A helical minibinder against a bacterial thioesterase domain-containing protein

The starting design is a helical minibinder of 73 residues that lies across several strands and the adjoining loops of its target, a thioesterase domain-containing protein from bacteria. All structures and outcomes here are computed predictions, and none comes from an experiment.

Target sequence: MKLDEILTAAARAPLNNGALQQLNEATAGLDAALGIRYLHVAHGRVRTALHVASHHLQPAGLVNGGVYCALAESTASLAGMVAAGGPVVGINNDTDFISAVKAGVIEAEATPIQLGRRTQLWQVEMHHRDKLVARTTLRTMPVN

Starting design: SREAGIALVRQYVEDEKEVIAIIKRNGGDSVSSPTLKQMMRDIKEKADQAAAELGDAEEIRLNREFGKEVFAQ

This is the structural model for those sequences.
Amino acid sequence: MKLDEILTAAARAPLNNGALQQLNEATAGLDAALGIRYLHVAHGRVRTALHVASHHLQPAGLVNGGVYCALAESTASLAGMVAAGGPVVGINNDTDFISAVKAGVIEAEATPIQLGRRTQLWQVEMHHRDKLVARTTLRTMPVN
Amino acid sequence: SREAGIALVRQYVEDEKEVIAIIKRNGGDSVSSPTLKQMMRDIKEKADQAAAELGDAEEIRLNREFGKEVFAQ
Repeated sequence: MKLDEILTAAARAPLNNGALQQLNEATAGLDAALGIRYLHVAHGRVRTALHVASHHLQPAGLVNGGVYCALAESTASLAGMVAAGGPVVGINNDTDFISAVKAGVIEAEATPIQLGRRTQLWQVEMHHRDKLVARTTLRTMPVN
Repeated sequence: SREAGIALVRQYVEDEKEVIAIIKRNGGDSVSSPTLKQMMRDIKEKADQAAAELGDAEEIRLNREFGKEVFAQ
């Protein structure tokens, strides 16, 4: 399934499991390298997760702060694309690192703060075992 | 024991799989639902118990190994 078909489908109703599987099988680049998986994709809400592996860790054995930034960026950028009906670019990623993680699943949820005419503002909350561990405000800009 | 610790890691990785499955089924519902919150607390408890049996480093290593299948659905 092509990206434009995914965006059109998600704008009408949450992606079903078949479409989510196709989206996850098509992931490449940094998403694939980090093992980011899309769990829910709908207008105004995208959920992702990753399972912590050794390549996510900084030298002291904690999840690298950059991993939270990347997880949030992918989650909110897809939410932005669904809302815009096309590609967007991230123009500011402001991530707070709240609690350390060493293992297990980190899940992320992007929801809108403001969907403006020229830019979009997203909140991404990241949880580990029912604890908020990071939070991002991502500003995205639809592109032509 | 080591065997008890390994069994605990296997159990909570299965719980992690179920959390993912519930999120996929009910994706519009908040991750903060009482059921998901309880499942996540149970995962934490089992992880702490496994670390007590195995030591932190070995518990983390096994979670990483068994967790490769967390998103297999």

The binder's first helix sets Ile20, Ile23 and Lys24 against target Leu39, while Glu16 forms a salt bridge with target Arg129. In the second helix, the backbone of Gly28 hydrogen bonds to target Arg45. The third helix runs along the target loop bearing Arg129 and Asp130, and the fourth brings Asn63, Val70 and Phe71 to target His51. This design is the current lead until a variant outranks it.

The first step, D29A, ranks far worse. Binder Asp29, in the second helix, only grazes target Arg45, yet the alanine variant cannot be placed reliably on the target. Opposite charges attract without close packing, so the carboxylate may contribute more than its slight contact suggests.

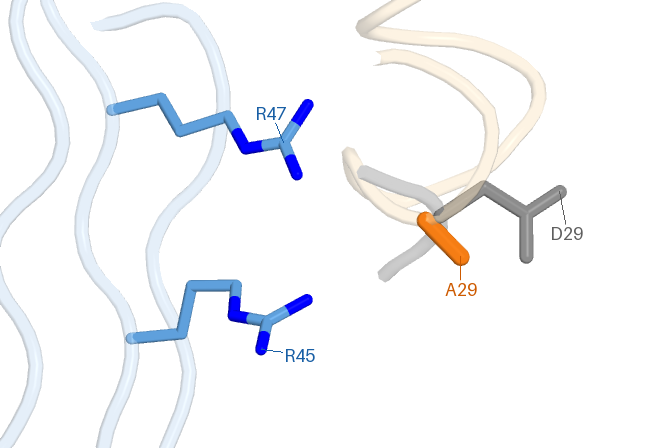
D29A overlaid on the lead's pose near target Arg45 and Arg47, with the old side chain gray, the new one orange and target residues blue. Throughout, dashed lines are the polar contacts of just the one model drawn; the description keeps to bonds found in a majority of the models.

The replacement G27K ranks worse. Binder Gly27 sits in a loop just within reach of target His40, Arg45 and Arg47. The variant has no dependable pose, but lysine plausibly brings unwelcome positive charge toward the arginines, or strains a turn that suits glycine.

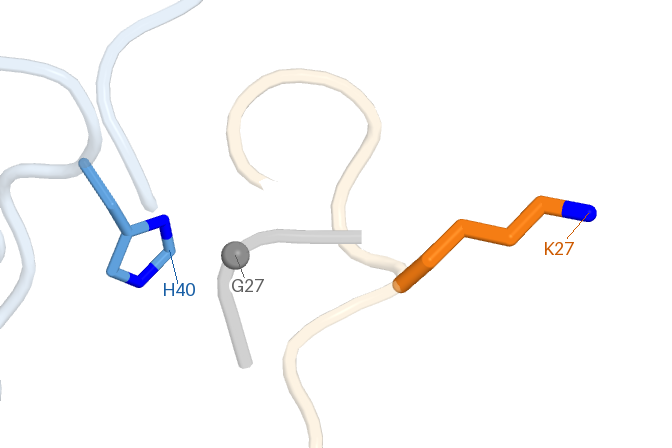
G27K overlaid on the lead's pose beside target His40.

Together, E16M, K44S and F71I rank far worse. They remove the charge that pairs with target Arg129, shorten the lysine lying against that same arginine, and take away the ring resting on target Arg37, Ala49, Leu50 and His51. The resulting complex is uncertain, and the loss cannot be assigned to any one replacement.

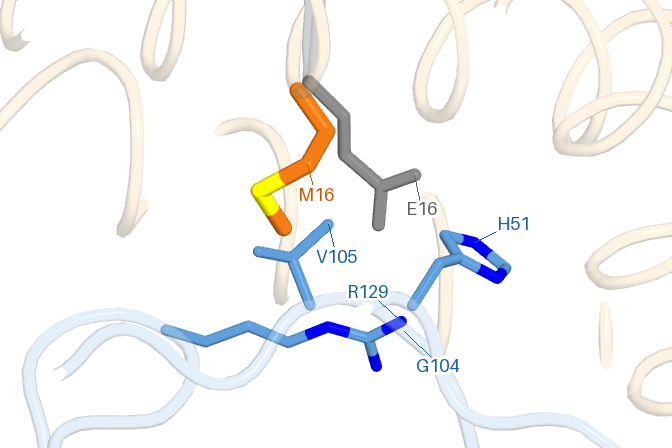
E16M overlaid on the lead's pose among target His51, Gly104, Val105 and Arg129.

Made alone, K44N ranks far worse. Binder Lys44 reaches from the third helix to target Arg129, and with asparagine no clear binding mode emerges. Asparagine is shorter and a poorer helix former, so either lost packing or a less stable helix could be responsible.

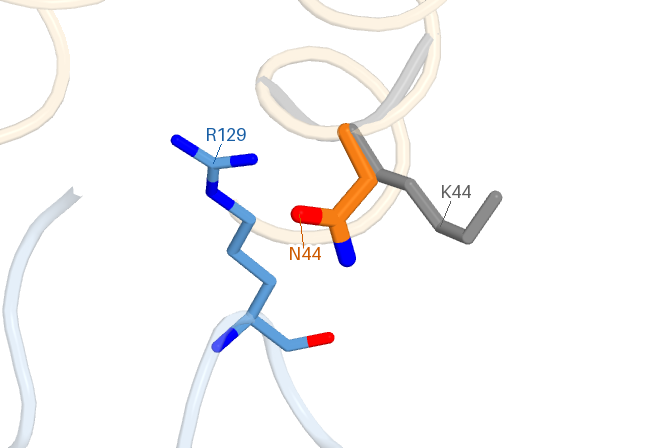
K44N overlaid on the lead's pose beside target Arg129.

The next step combines G27H, D29K and M40I and ranks far worse. It enlarges the loop glycine, reverses the charge near target Arg45, and puts a branched side chain where methionine lies against target Arg129 and Asp130. Any of these could explain why the variant finds no settled position.

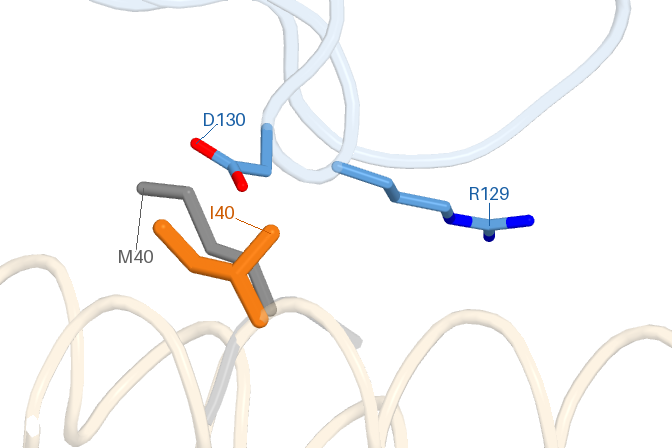
M40I overlaid on the lead's pose near target Arg129 and Asp130.

With R41M, the design ranks far worse. Binder Arg41, in the third helix, forms a salt bridge with target Asp130. Methionine keeps much of the length but none of the charge, and the variant's doubtful placement suggests that a positive partner for this aspartate matters.

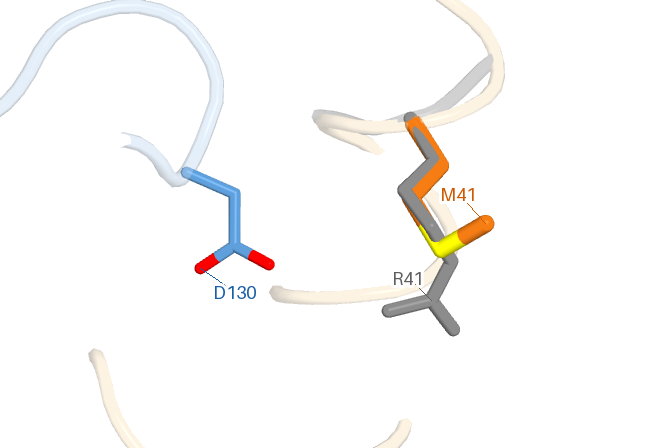
R41M overlaid on the lead's pose beside target Asp130.

A variant carrying K44D, N63H and F71N ranks far worse. In the lead, binder Asn63 hydrogen bonds to target His51 and the backbone of Gly104, where a bulkier histidine may not fit. The packing side chains of binder Lys44 and Phe71 are replaced too, and no trustworthy model of the complex separates the effects.

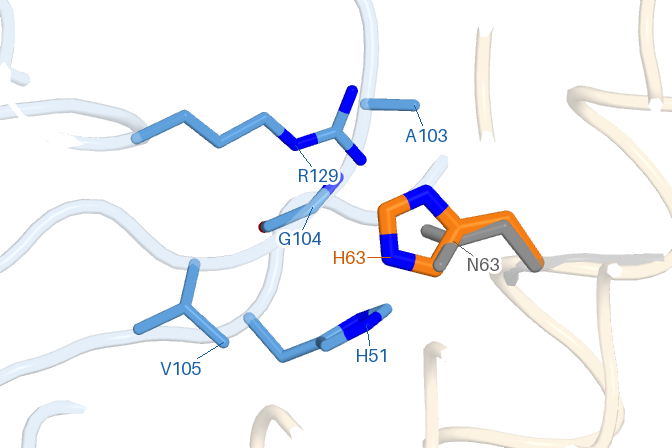
N63H overlaid on the lead's pose among target His51, Ala103, Gly104, Val105 and Arg129.

The combination of K24L, N63H and R64M also ranks far worse. Besides altering the asparagine, it substitutes hydrophobic side chains for the basic ones touching target Leu39 and Ala53. Those swaps look chemically reasonable, but the variant docks unconvincingly, and their individual effects remain unknown.

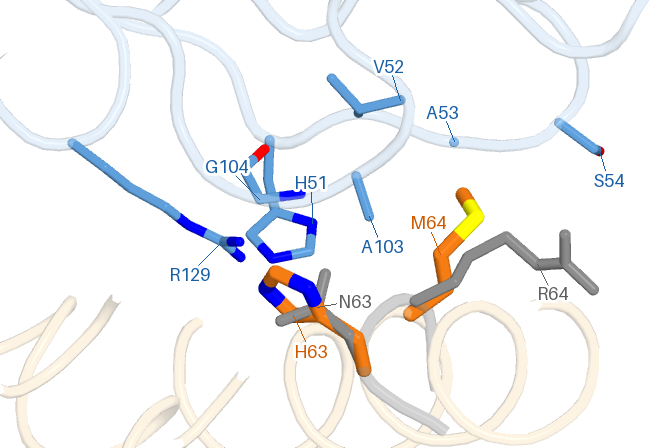
R64M and N63H overlaid on the lead's pose near target His51, Val52, Ala53 and Gly104.

On its own, R64V ranks far worse, leaving the starting design as the current lead. Binder Arg64 leans on target Ala53 from the fourth helix, and the valine variant has no reliable pose. Valine is short, uncharged and less suited to a helix, though the old contact alone does not explain so large a drop.

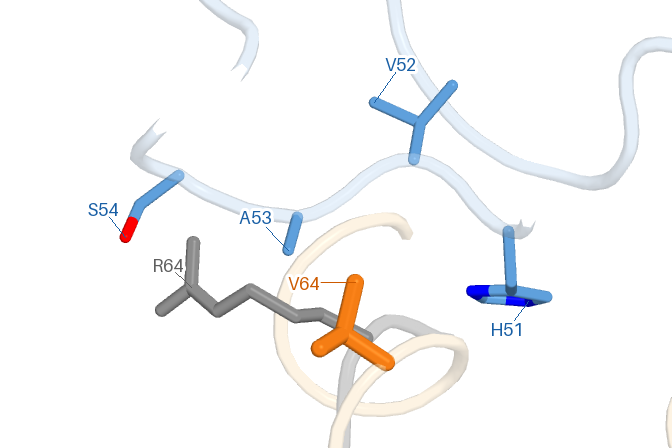
R64V overlaid on the lead's pose near target His51, Val52, Ala53 and Ser54.

The replacement M40K ranks better and is carried forward. Where methionine simply rests against target Arg129 and Asp130, binder Lys40 forms salt bridges with target Glu107 and Asp130 and still lies against the aspartate. Matching this acidic patch probably accounts for the gain. The interface also shifts elsewhere: binder Ile20 reaches target Val105, and binder Arg64 meets target Leu57 and hydrogen bonds to the backbone of Gly61. Meanwhile, binder Gly28, Lys37 and Ile43 lose their contacts with target Arg45, Asp130 and Arg129, respectively.

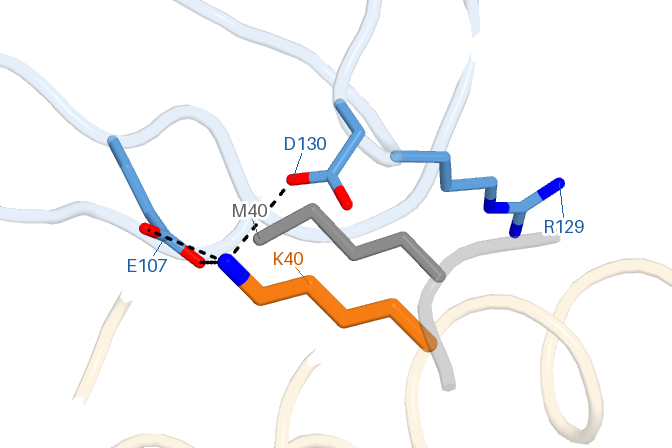
M40K with target Glu107, Arg129 and Asp130.

Against this new lead, F71H ranks far worse. Binder Phe71, near the end of the fourth helix, now covers target His51 and Val105, whereas the histidine variant cannot be positioned with confidence. A smaller, more polar ring seems a poor substitute on this partly hydrophobic surface.

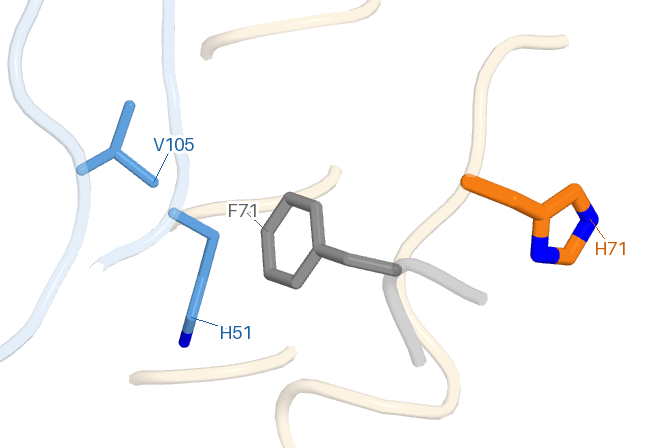
F71H overlaid on the lead's pose beside target His51 and Val105.

Next, G28P ranks better and gives the current lead. The backbone of binder Gly28 hydrogen bonds to target His40 and Arg47 in the preceding lead, while proline instead presses its ring against His40 and Arg45. Proline often suits the beginning of a helix, so it may stiffen this segment as well as add packing. Binder Arg64 and Gln73 also pick up contacts with target Ala53 and Arg37, respectively.

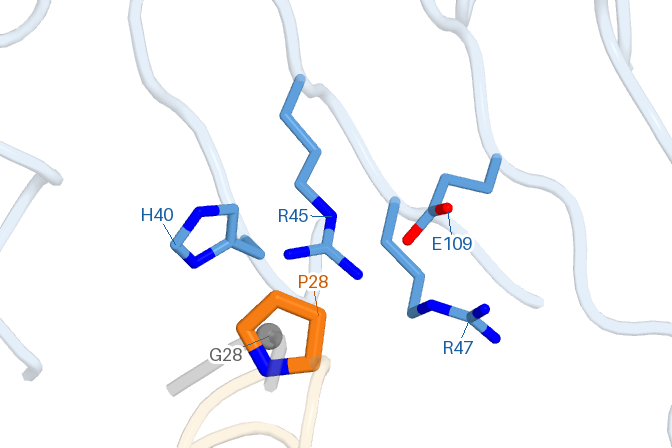
G28P with target His40, Arg45, Arg47 and Glu109.

Introduced together, I20L, R25K and N63S rank better, and all three are kept. Binder Leu20 retains the isoleucine's contacts with target Leu39, Ala49 and Val105 and extends to Glu107. Binder Arg25 brushes target Asn17, whereas Lys25 has no lasting partner. Binder Ser63 gives up the asparagine's hydrogen bonds and only skims target His51, Ala103 and Gly104. In addition, binder Glu16 gains a hydrogen bond to target His51, and binder Gln73 leaves target Arg37. Fuller packing by leucine is a possible cause, but this step does not isolate it.

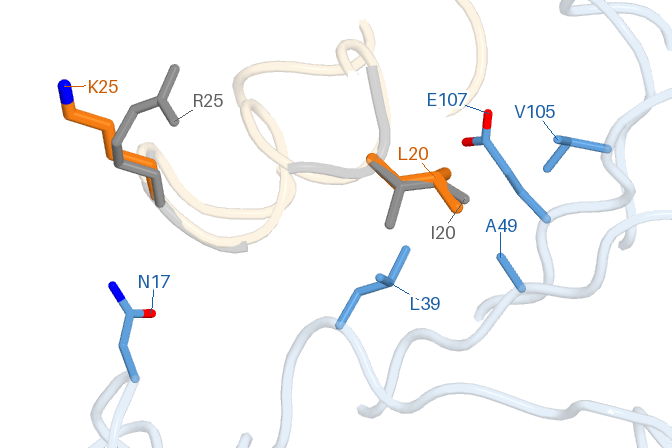
I20L and R25K with target Asn17, Leu39, Ala49, Val105 and Glu107.

The reversal S63N ranks about the same, so serine stays. Asparagine recovers its hydrogen bonds to target His51 and the Gly104 backbone, along with its contact with Ala103, but binder Glu16 loses its own bond to His51. The two arrangements appear roughly equivalent, which suggests that the preceding gain comes from I20L, R25K or both.

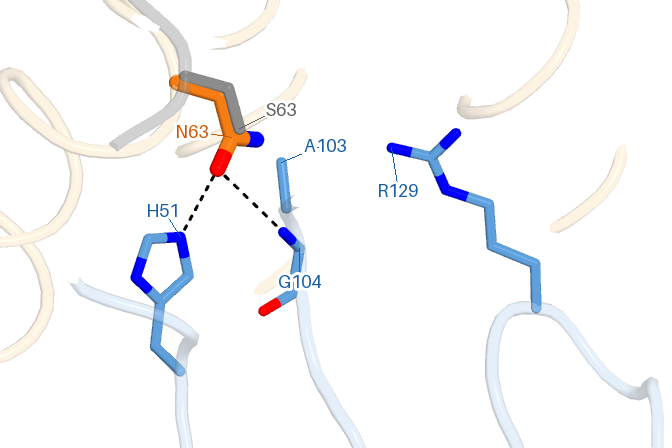
S63N with target His51, Ala103, Gly104 and Arg129.

With L20A, the ranking is far worse. Alanine still touches target Leu39 but falls short of Ala49, Val105 and Glu107, and the hydrogen bond from binder Glu16 to target His51 disappears. This position in the first helix apparently needs a large hydrophobic side chain to span the target's strands.

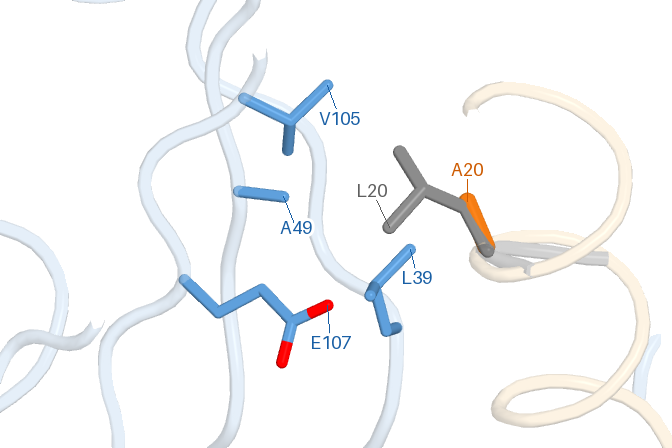
L20A with target Leu39, Ala49, Val105 and Glu107.

The replacement K24R leaves the ranking essentially unchanged and is not kept. Binder Lys24 lies on target Leu39, while arginine hydrogen bonds to target Asn17 and Gln21 and touches the target's own Leu20. The new polar contacts may merely offset the lost packing and the cost of shedding water.

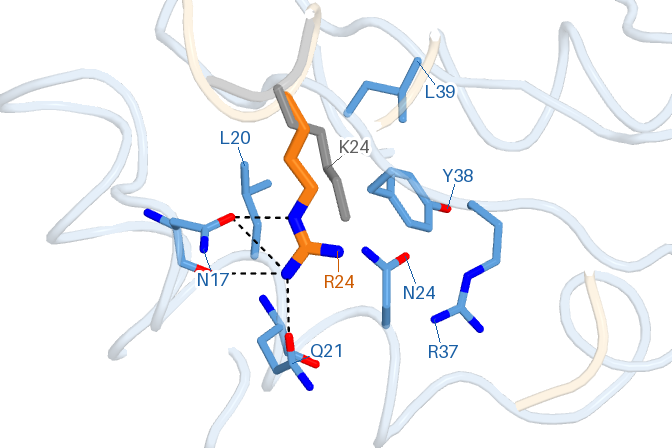
K24R with target Asn17, Leu20, Gln21 and Leu39.

The best design overall carries I20L, R25K, G28P, M40K and N63S. It ranks far better than the start, and its interface is predicted with confidence.

Final design: SREAGIALVRQYVEDEKEVLAIIKKNGPDSVSSPTLKQMKRDIKEKADQAAAELGDAEEIRLSREFGKEVFAQ

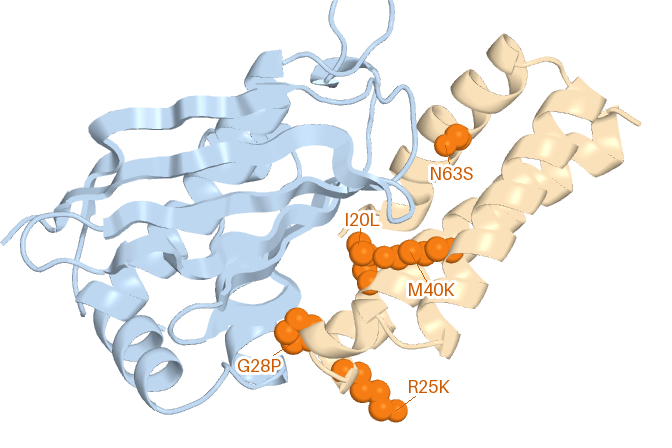
The whole final complex, with the target pale blue, the binder pale orange and side chains that differ from the start as orange spheres.

Against this target, the predictions favor hydrophobic packing on the strands, bordered by complementary charges. The packing comes from a large aliphatic residue such as leucine at binder position 20, spanning target Leu39, Ala49 and Val105, from phenylalanine at 71 over target His51 and Val105, and from proline at 28 against target His40 and Arg45. The favored charges are lysine at 40, facing target Glu107 and Asp130, and aspartate at 29, which forms a salt bridge with target Arg45 in the final model. Binder Glu16 pairs with target Arg129, although it is never varied alone.

The predictions also favor keeping the binder's long basic side chains at 41, 44 and 64, while position 63 accepts serine or asparagine and position 24 accepts lysine or arginine. They argue against a small side chain at 20, a polar ring at 71, lysine in place of the loop glycine at 27, and removal of the negative charge at 29.